Q: What surface of the target does this nanobody cover?

A: It lies across exposed strands, a neighboring helical patch and nearby loops of a Tim44-like domain-containing protein from Alphaproteobacteria. All structures and binding outcomes here are computed, not measured.

Q: Numbering runs sequentially along each chain, with no antibody scheme.

The target is: MNDKSFSEESFLKGAKKAFKIIVSSYKENNINEARNLLSPKVFDAFQGETSLGGNNLKSFQITELKASVIKIEVIKKIAKIKVLFESSQRSLFEKKTETLNVKDIWTFEKIIESNNPNWVLAEVTTE

The starting nanobody, our first incumbent, is: QVQLQESGGGSVQAGGSLTLSCAASGYTFKGYAMGWFRQAPGKENEGVAAISGFLGSQTYADSVKGRFTISRDNAKDTVYLRMNSLKPEDTAIYYCASGARLYLGSDYYDYWGQGTQVTVSS

This is the structural model for those sequences.
């Protein structure tokens, strides 16, 4: 089943915005700011965790961000898109600045033909 | 008592592949970053790849990008390093390590395994 309005370019713009909001909200221990971008399962998991780096973190910035589609599936009116994010992340701690190139693989889901069909983060890959 | 045990090392010809495993015990694995480090004779220990605990975020040394893949299975408390397109310069003792945050510097890792030898012949 095809979503006739779907554009990979437009989806990836939204996915990049979601990535910035979710990662920053997690790093700042304020995941409620990202609630509408998360599935209930992922939100509950985030809400139960404190970022291990957050206690000493003074500021956090994503300085470079690229996103590409790895895989698209549609199963029973649920669209799933697996996205590769490649970012440069700068963290300022009290006495130290760290810059790191980071790869994240996330799966977004949407219910096709929903009245308000927002994409949400449904899985993060640890494999 | 935290324990990390590597396995999967061995000898392989250049261009070949190996997968290293690191089994963790004695702590809450899913909350910790895991890293792979290597040390070749006469060289300093260098970070190869690391993966964060909750988000599963990955980072790689430039020398292995595109060839090596780190992953973790939190149900088995195990981290993996899949090494493809191996080169003689990848020959080293490979160490698994556990620490608080994602980074390739060895100073950020508190717990270390015993190491496993990887030898890549031309």
């Amino acid at each position: 089943m095809n979503d006739k309005s779907f554009s990979e370019e437009s989806f990836l713009k939204g996915a990049k915005k979601a990535f910035k909001i979710i990662v920053s909200s997690y790093k700042e221990n304020n995941i409620n700011e990202a609630r509408n971008l998360l599935s209930p399962k992922v939100f509950d998991a985030f809400q139960g965790e404190t970022s291990l780096g957050g206690n000493n973190l003074k500021s956090f910035q994503i300085t470079e961000l690229k996103a590409s589609v790895i895989k698209i599936e549609v199963i029973k009116k649920i669209a799933k898109i697996k996205v590769l994010f490649e970012s440069s992340q700068r963290s300022l701690f009290e006495k130290k600045t760290e810059t790191l190139n980071v790869k994240d693989i996330w799966t977004f889901e949407k219910i096709i033909e929903s009245n308000n069909p927002n994409w949400v983060l449904a899985e993060v890959t640890t494999e | 008592q935290v324990q990390l045990q590597e396995s999967g090392g061995g000898s392989v010809q250049a261009g070949g592949s190996l997968t290293l495993s690191c089994a963790a015990s004695g702590y809450t694995f899913k909350g910790y970053a895991m890293g792979w480090f290597r040390q070749a004779p006469g060289k300093e220990n260098e970070g190869v790849a690391a993966i964060s605990g909750f988000l599963g975020s990955q980072t790689y040394a430039d020398s292995v990008k595109g060839r090596f893949t780190i992953s973790r299975d939190n149900a088995k408390d195990t981290v993996y390093l899949r090494m493809n397109s191996l080169k003689p310069e990848d020959t080293a003792i490979y160490y698994c390590a556990s620490g608080a945050r994602l980074y390739l510097g060895s100073d950020y890792y508190d717990y270390w395994g015993q190491g496993t030898q990887v030898t890549v012949s031309s």

In the binder's CDR2, Q58 pairs backbones with target K103, while T59 touches target L100 and hydrogen-bonds to the N101 backbone. Does Q58→D with T59→F improve binding, or is it a liability?

A: It's a large predicted liability, with no reliable pose. Either mutation may disturb the pairing along this strand.

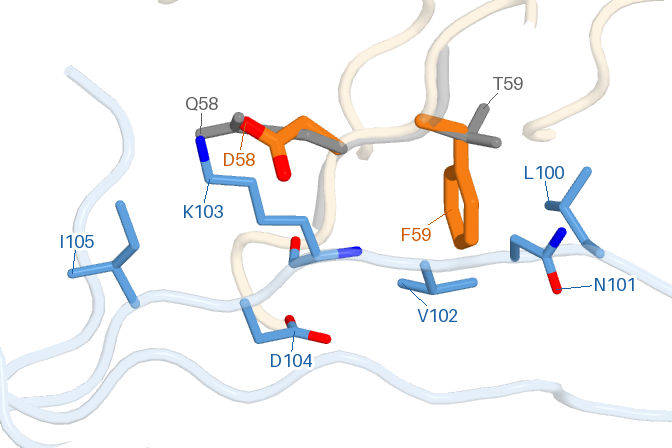
Q58→D and T59→F overlaid on the earlier pose near target L100 and K103, with old side chains gray, new ones orange and target residues blue. These views use one predicted model apiece and draw its polar contacts as dashes; only those that persist from model to model count as bonds in the text.

Q: Binder Y32 grazes target L52, and L102 rests on target L100 and V102. Which binds more strongly, Y32→N with L102→I or the incumbent?

A: The incumbent, by a wide predicted margin. The variant has no dependable pose to explain why.

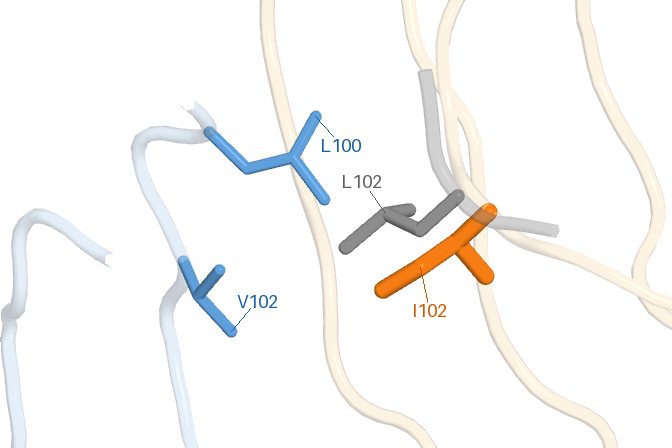
L102→I beside target L100 and V102.

Q: Binder G56 skims target K103, T125 and T126, and T59 meets target L100 and N101. Is G56→Y with T59→H an upgrade?

A: No, a steep predicted downgrade, without a settled pose. The added rings may crowd the interface.

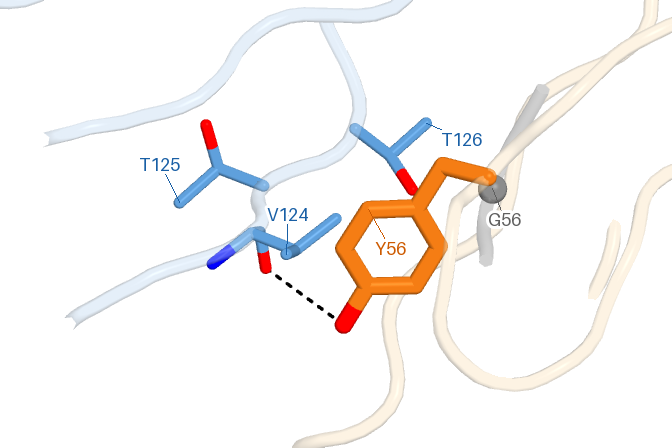
G56→Y beside target V124, T125 and T126.

Q: Binder L55 lies against target Y26 and F46, and S57 hydrogen-bonds to target D104. Does L55→P with S57→Y outperform the incumbent?

A: No, it is predicted to underperform badly, and its placement is uncertain. Proline may distort CDR2, or tyrosine may not fit.

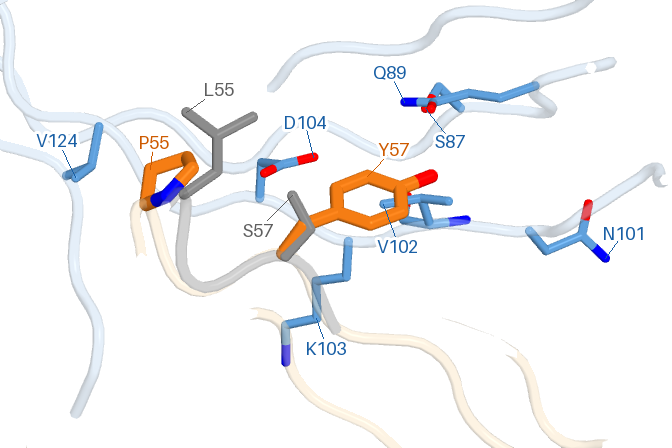
L55→P and S57→Y overlaid on the earlier pose near target V102 and D104.

Q: In CDR3, A100 brushes target L52, and Y103 covers target E98 and L100. Briefly: A100→G with Y103→F, and binding?

A: Predicted binding falls sharply, with no convincing pose. A looser loop or the missing hydroxyl could be responsible.

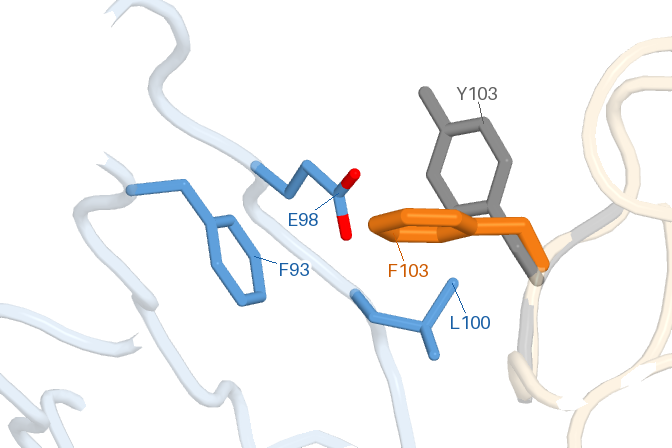
Y103→F overlaid on the earlier pose near target F93, E98 and L100.

Q: Binder F54 contacts target Y26, A45, F46 and E49, while A100 just reaches target L52. Has binding improved with F54→I and A100→K?

A: Yes, predicted binding has improved, and this becomes the incumbent. I54 keeps those contacts except A45, and K100 rests against target L52. Isoleucine may suit the helical patch and lysine adds reach, but neither can be credited alone.

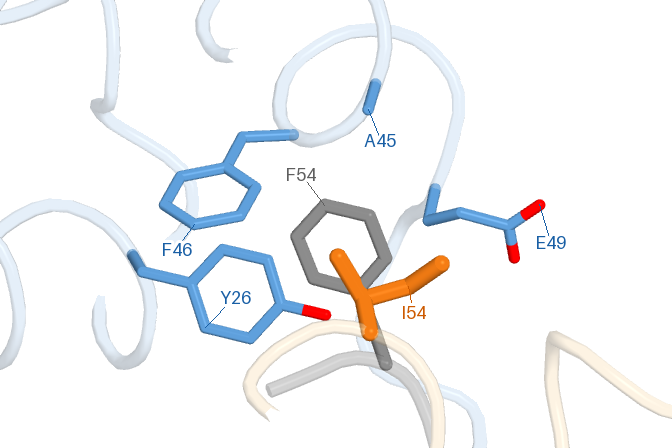
F54→I among target Y26, A45, F46 and E49.

Q: Binder A33 and G105 have no steady partners, and G56 only skims the target. Do A33→G, G56→L and G105→D improve binding, or are they a liability?

A: They improve predicted binding and are carried forward. L56 lies on target V124, T125 and T126. D105 forms a salt bridge with target K96, though near the like-charged E98, and G33 has no steady contact.

The pose shifts: binder I54 gains target A45, L55 gains target W106, and Q58 bonds to the target's T126 backbone. Binder I51, S71 and R72 lose contacts with target T126 and E127. The new packing and charge pairing plausibly outweigh those losses.

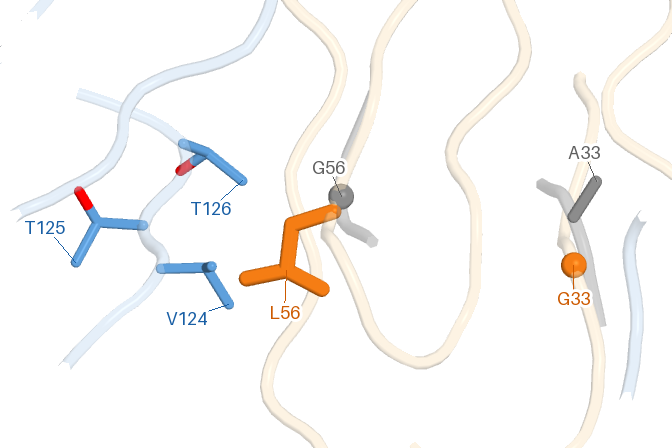
G56→L and A33→G, with target V124, T125 and T126.

Q: Binder L56 now covers target V124 to T126, S57 bonds to target D104, and R101 to the target's N55 backbone. How does L56→T with S57→Y and R101→K rank against the incumbent?

A: The incumbent is predicted to bind far more strongly, and the variant has no reliable pose. Both variants with Y57 fare poorly, suggesting limited room there, though neither isolates it.

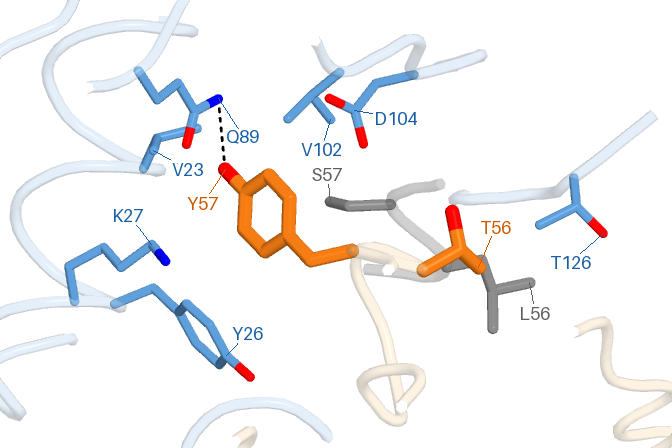
S57→Y and L56→T near target V102, D104 and T126.

Q: Binder S52 has no steady contact. Q58 leans on target K103 and bonds to the K103 and T126 backbones. Is S52→T with Q58→R an upgrade?

A: No, a large predicted downgrade. R58 keeps both bonds but moves its packing to target T126, binder I54 loses target Y26, and T52 gains nothing. Arginine may be unwelcome near the positive K103, or threonine may nudge CDR2.

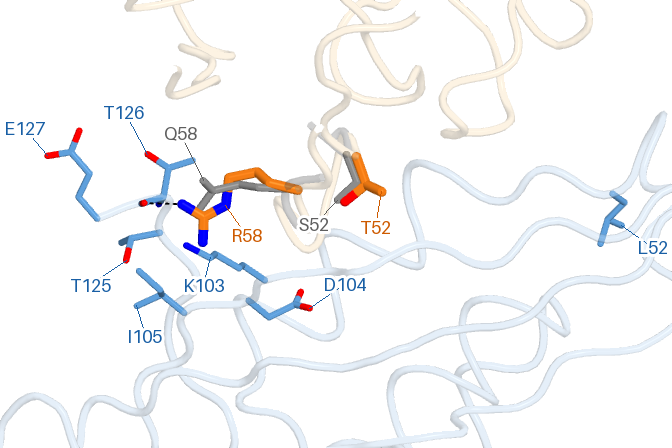
Q58→R and S52→T, with target K103 and T126.

Q: Binder S57 bonds to target D104, and Y103 now sits on target F93. Is it correct that S57→H with Y103→A outperforms the incumbent?

A: No, it is predicted to fall far short, with no clear pose. Bulk at 57 is again a suspect, as is lost contact at 103.

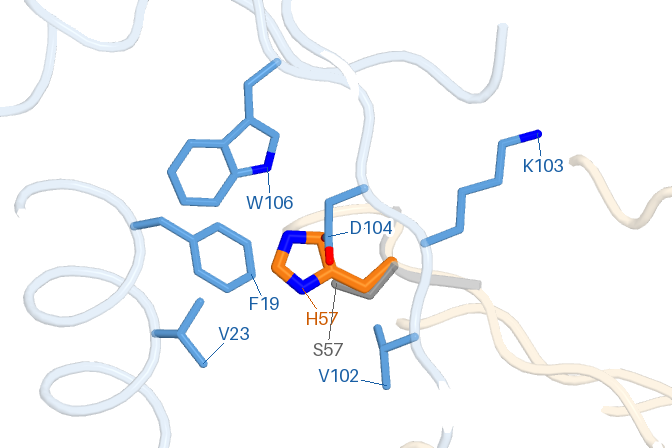
S57→H overlaid on the earlier pose near target V102, D104 and W106.

Q: Binder Y32 lacks a steady partner, while L55 nestles against target F46 and W106. Briefly: Y32→L with L55→S, and binding?

A: Severely impaired in the prediction, with placement unresolved. Small, polar serine probably covers those aromatic rings poorly, though L32 may contribute.

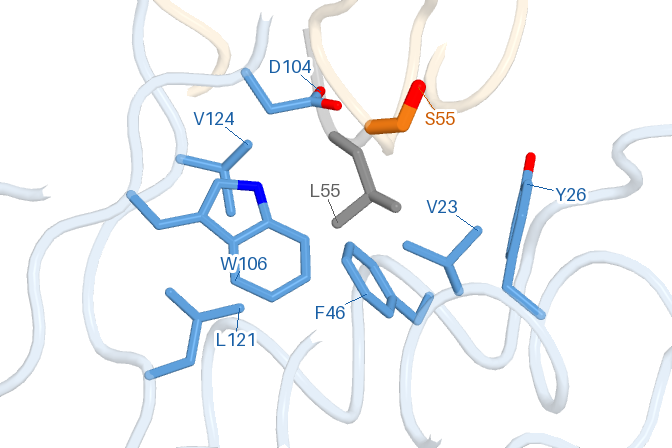
L55→S near target Y26, F46 and W106.

Q: Binder L56 covers target V124 to T126, and Q58 holds target K103 and T126. Has binding improved with L56→G and Q58→K?

A: No, predicted binding has declined greatly, and no trustworthy pose emerges. Glycine removes the leucine's packing surface, and a positive charge at 58 may again be unfavorable.

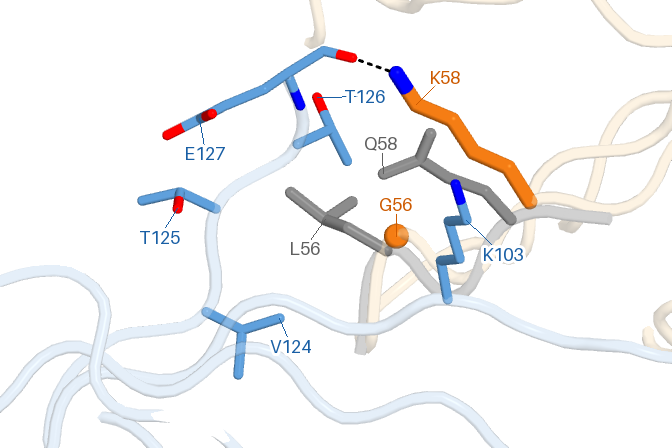
Q58→K and L56→G near target K103, V124 and T126.

Q: Binder L56 has that same patch, and K100 now only brushes target E49 to L52. Does L56→A with K100→R help, or is it a liability?

A: It's a predicted liability. A56 scarcely reaches target K103 and T126, and R100 grazes target L52 and G53. Lost leucine packing seems the likeliest cost.

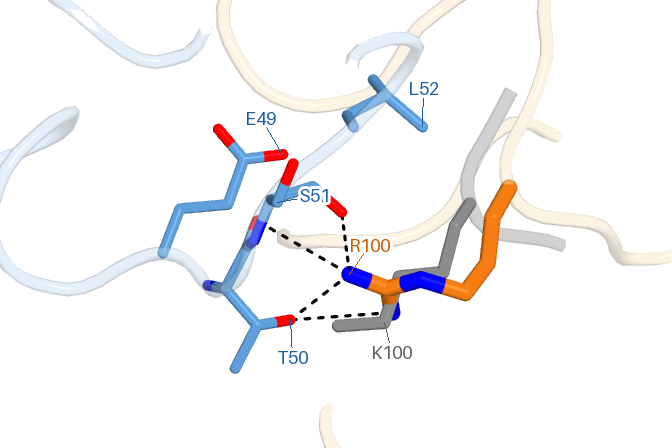
K100→R beside target E49 to L52.

Q: Binder R101 holds target N55, and Y103 rests on target F93. Which binds more strongly, R101→E with Y103→T or the incumbent?

A: The variant is predicted to be stronger and becomes the incumbent. E101 takes over contact with target F93, T103 hydrogen-bonds to target E98, and binder Y108 gains target N56. Together, the mutations may seat CDR3 better.

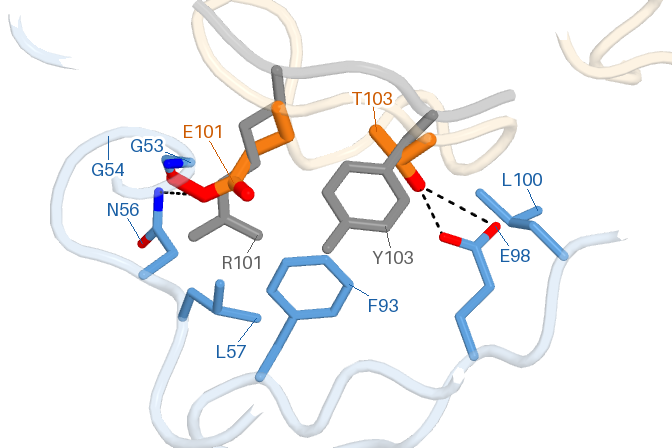
R101→E and Y103→T near target N56, F93 and E98.

Q: Binder L102 touches target V102, and D105 pairs with target K96. Is L102→F with D105→I an upgrade?

A: More of a predicted sidegrade, so the incumbent stays. F102 spans target L100 and V102, and I105 lies on target F93, K96 and E98. Binder E101 and T103 also gain contacts. Extra packing may offset the lost salt bridge.

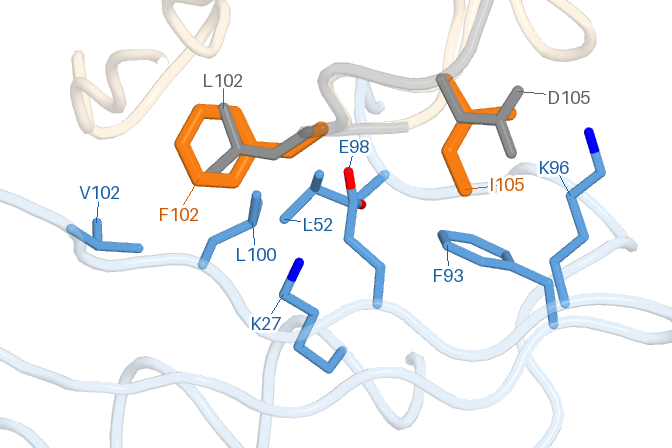
L102→F and D105→I near target F93, K96, L100 and V102.

Q: Binder K30 touches target E49, L55 meets target F46 and W106, and S57 bonds to target D104. Does K30→R with L55→K and S57→Q outperform the incumbent?

A: No, its predicted binding is far weaker. R30 loses its contact. K55 trades target W106 for Y26 and a salt bridge with E49, while Q57 touches target V102 and D104 without the hydrogen bond. Placing a charge in the aromatic patch may cost more than the bridge repays.

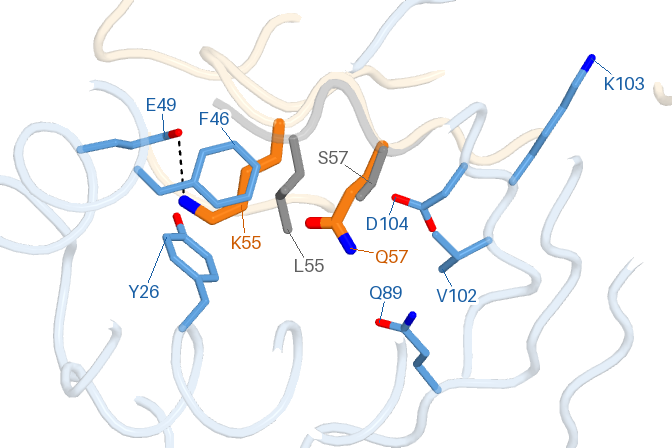
L55→K and S57→Q near target Y26, F46, E49 and D104.

Q: Binder S57 bonds to target D104, and D107 forms a salt bridge with target K96. Briefly: S57→A with D107→Q, and binding?

A: Essentially no predicted effect, and the incumbent stays. A57 only grazes target V102 to D104, and Q107 has no steady partner. Both bonds look dispensable, so small size may matter more at 57 than the hydroxyl.

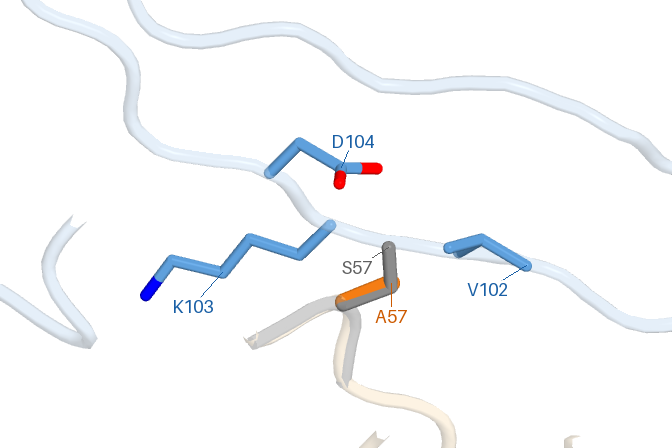
S57→A beside target V102, K103 and D104.

Q: Which design is best overall?

A: The one carrying A33→G, F54→I, G56→L, A100→K, R101→E, Y103→T and G105→D. It is predicted to bind far better than the start, with a confidently modelled interface.

Its sequence is: QVQLQESGGGSVQAGGSLTLSCAASGYTFKGYGMGWFRQAPGKENEGVAAISGILLSQTYADSVKGRFTISRDNAKDTVYLRMNSLKPEDTAIYYCASGKELTLDSDYYDYWGQGTQVTVSS

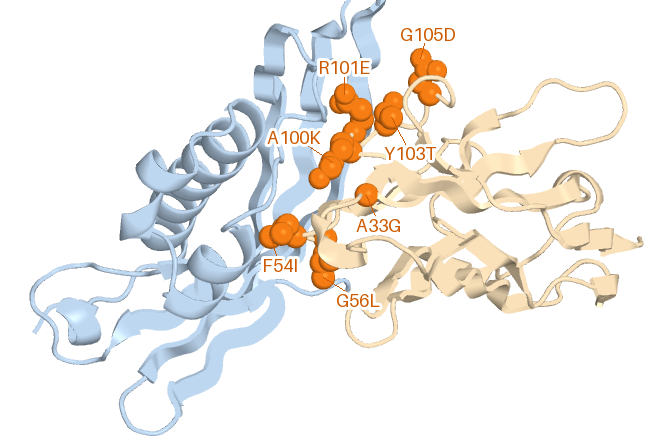
The final complex, with the target pale blue, the binder pale orange and side chains that differ from the start as orange spheres.

Q: What does this target want from a binder?

A: The predictions favor a hydrophobic run in CDR2: I54 and L55 on the target's Y26, F46 and W106, and L56 on target V124 to T126. Next come a small residue at 57, and Q58 and T59 bonding to the target's backbone.

In CDR3, they favor E101 on target F93, a hydrophobic residue at 102, and T103 bonding to target E98. Position 105 seems able to meet target K96 through either charge or packing.

Because the mutations come in groups, these preferences are inferences. They argue against proline or polar residues at 55, shrinking 56, bulk at 57, charge at 58 and rings at 59.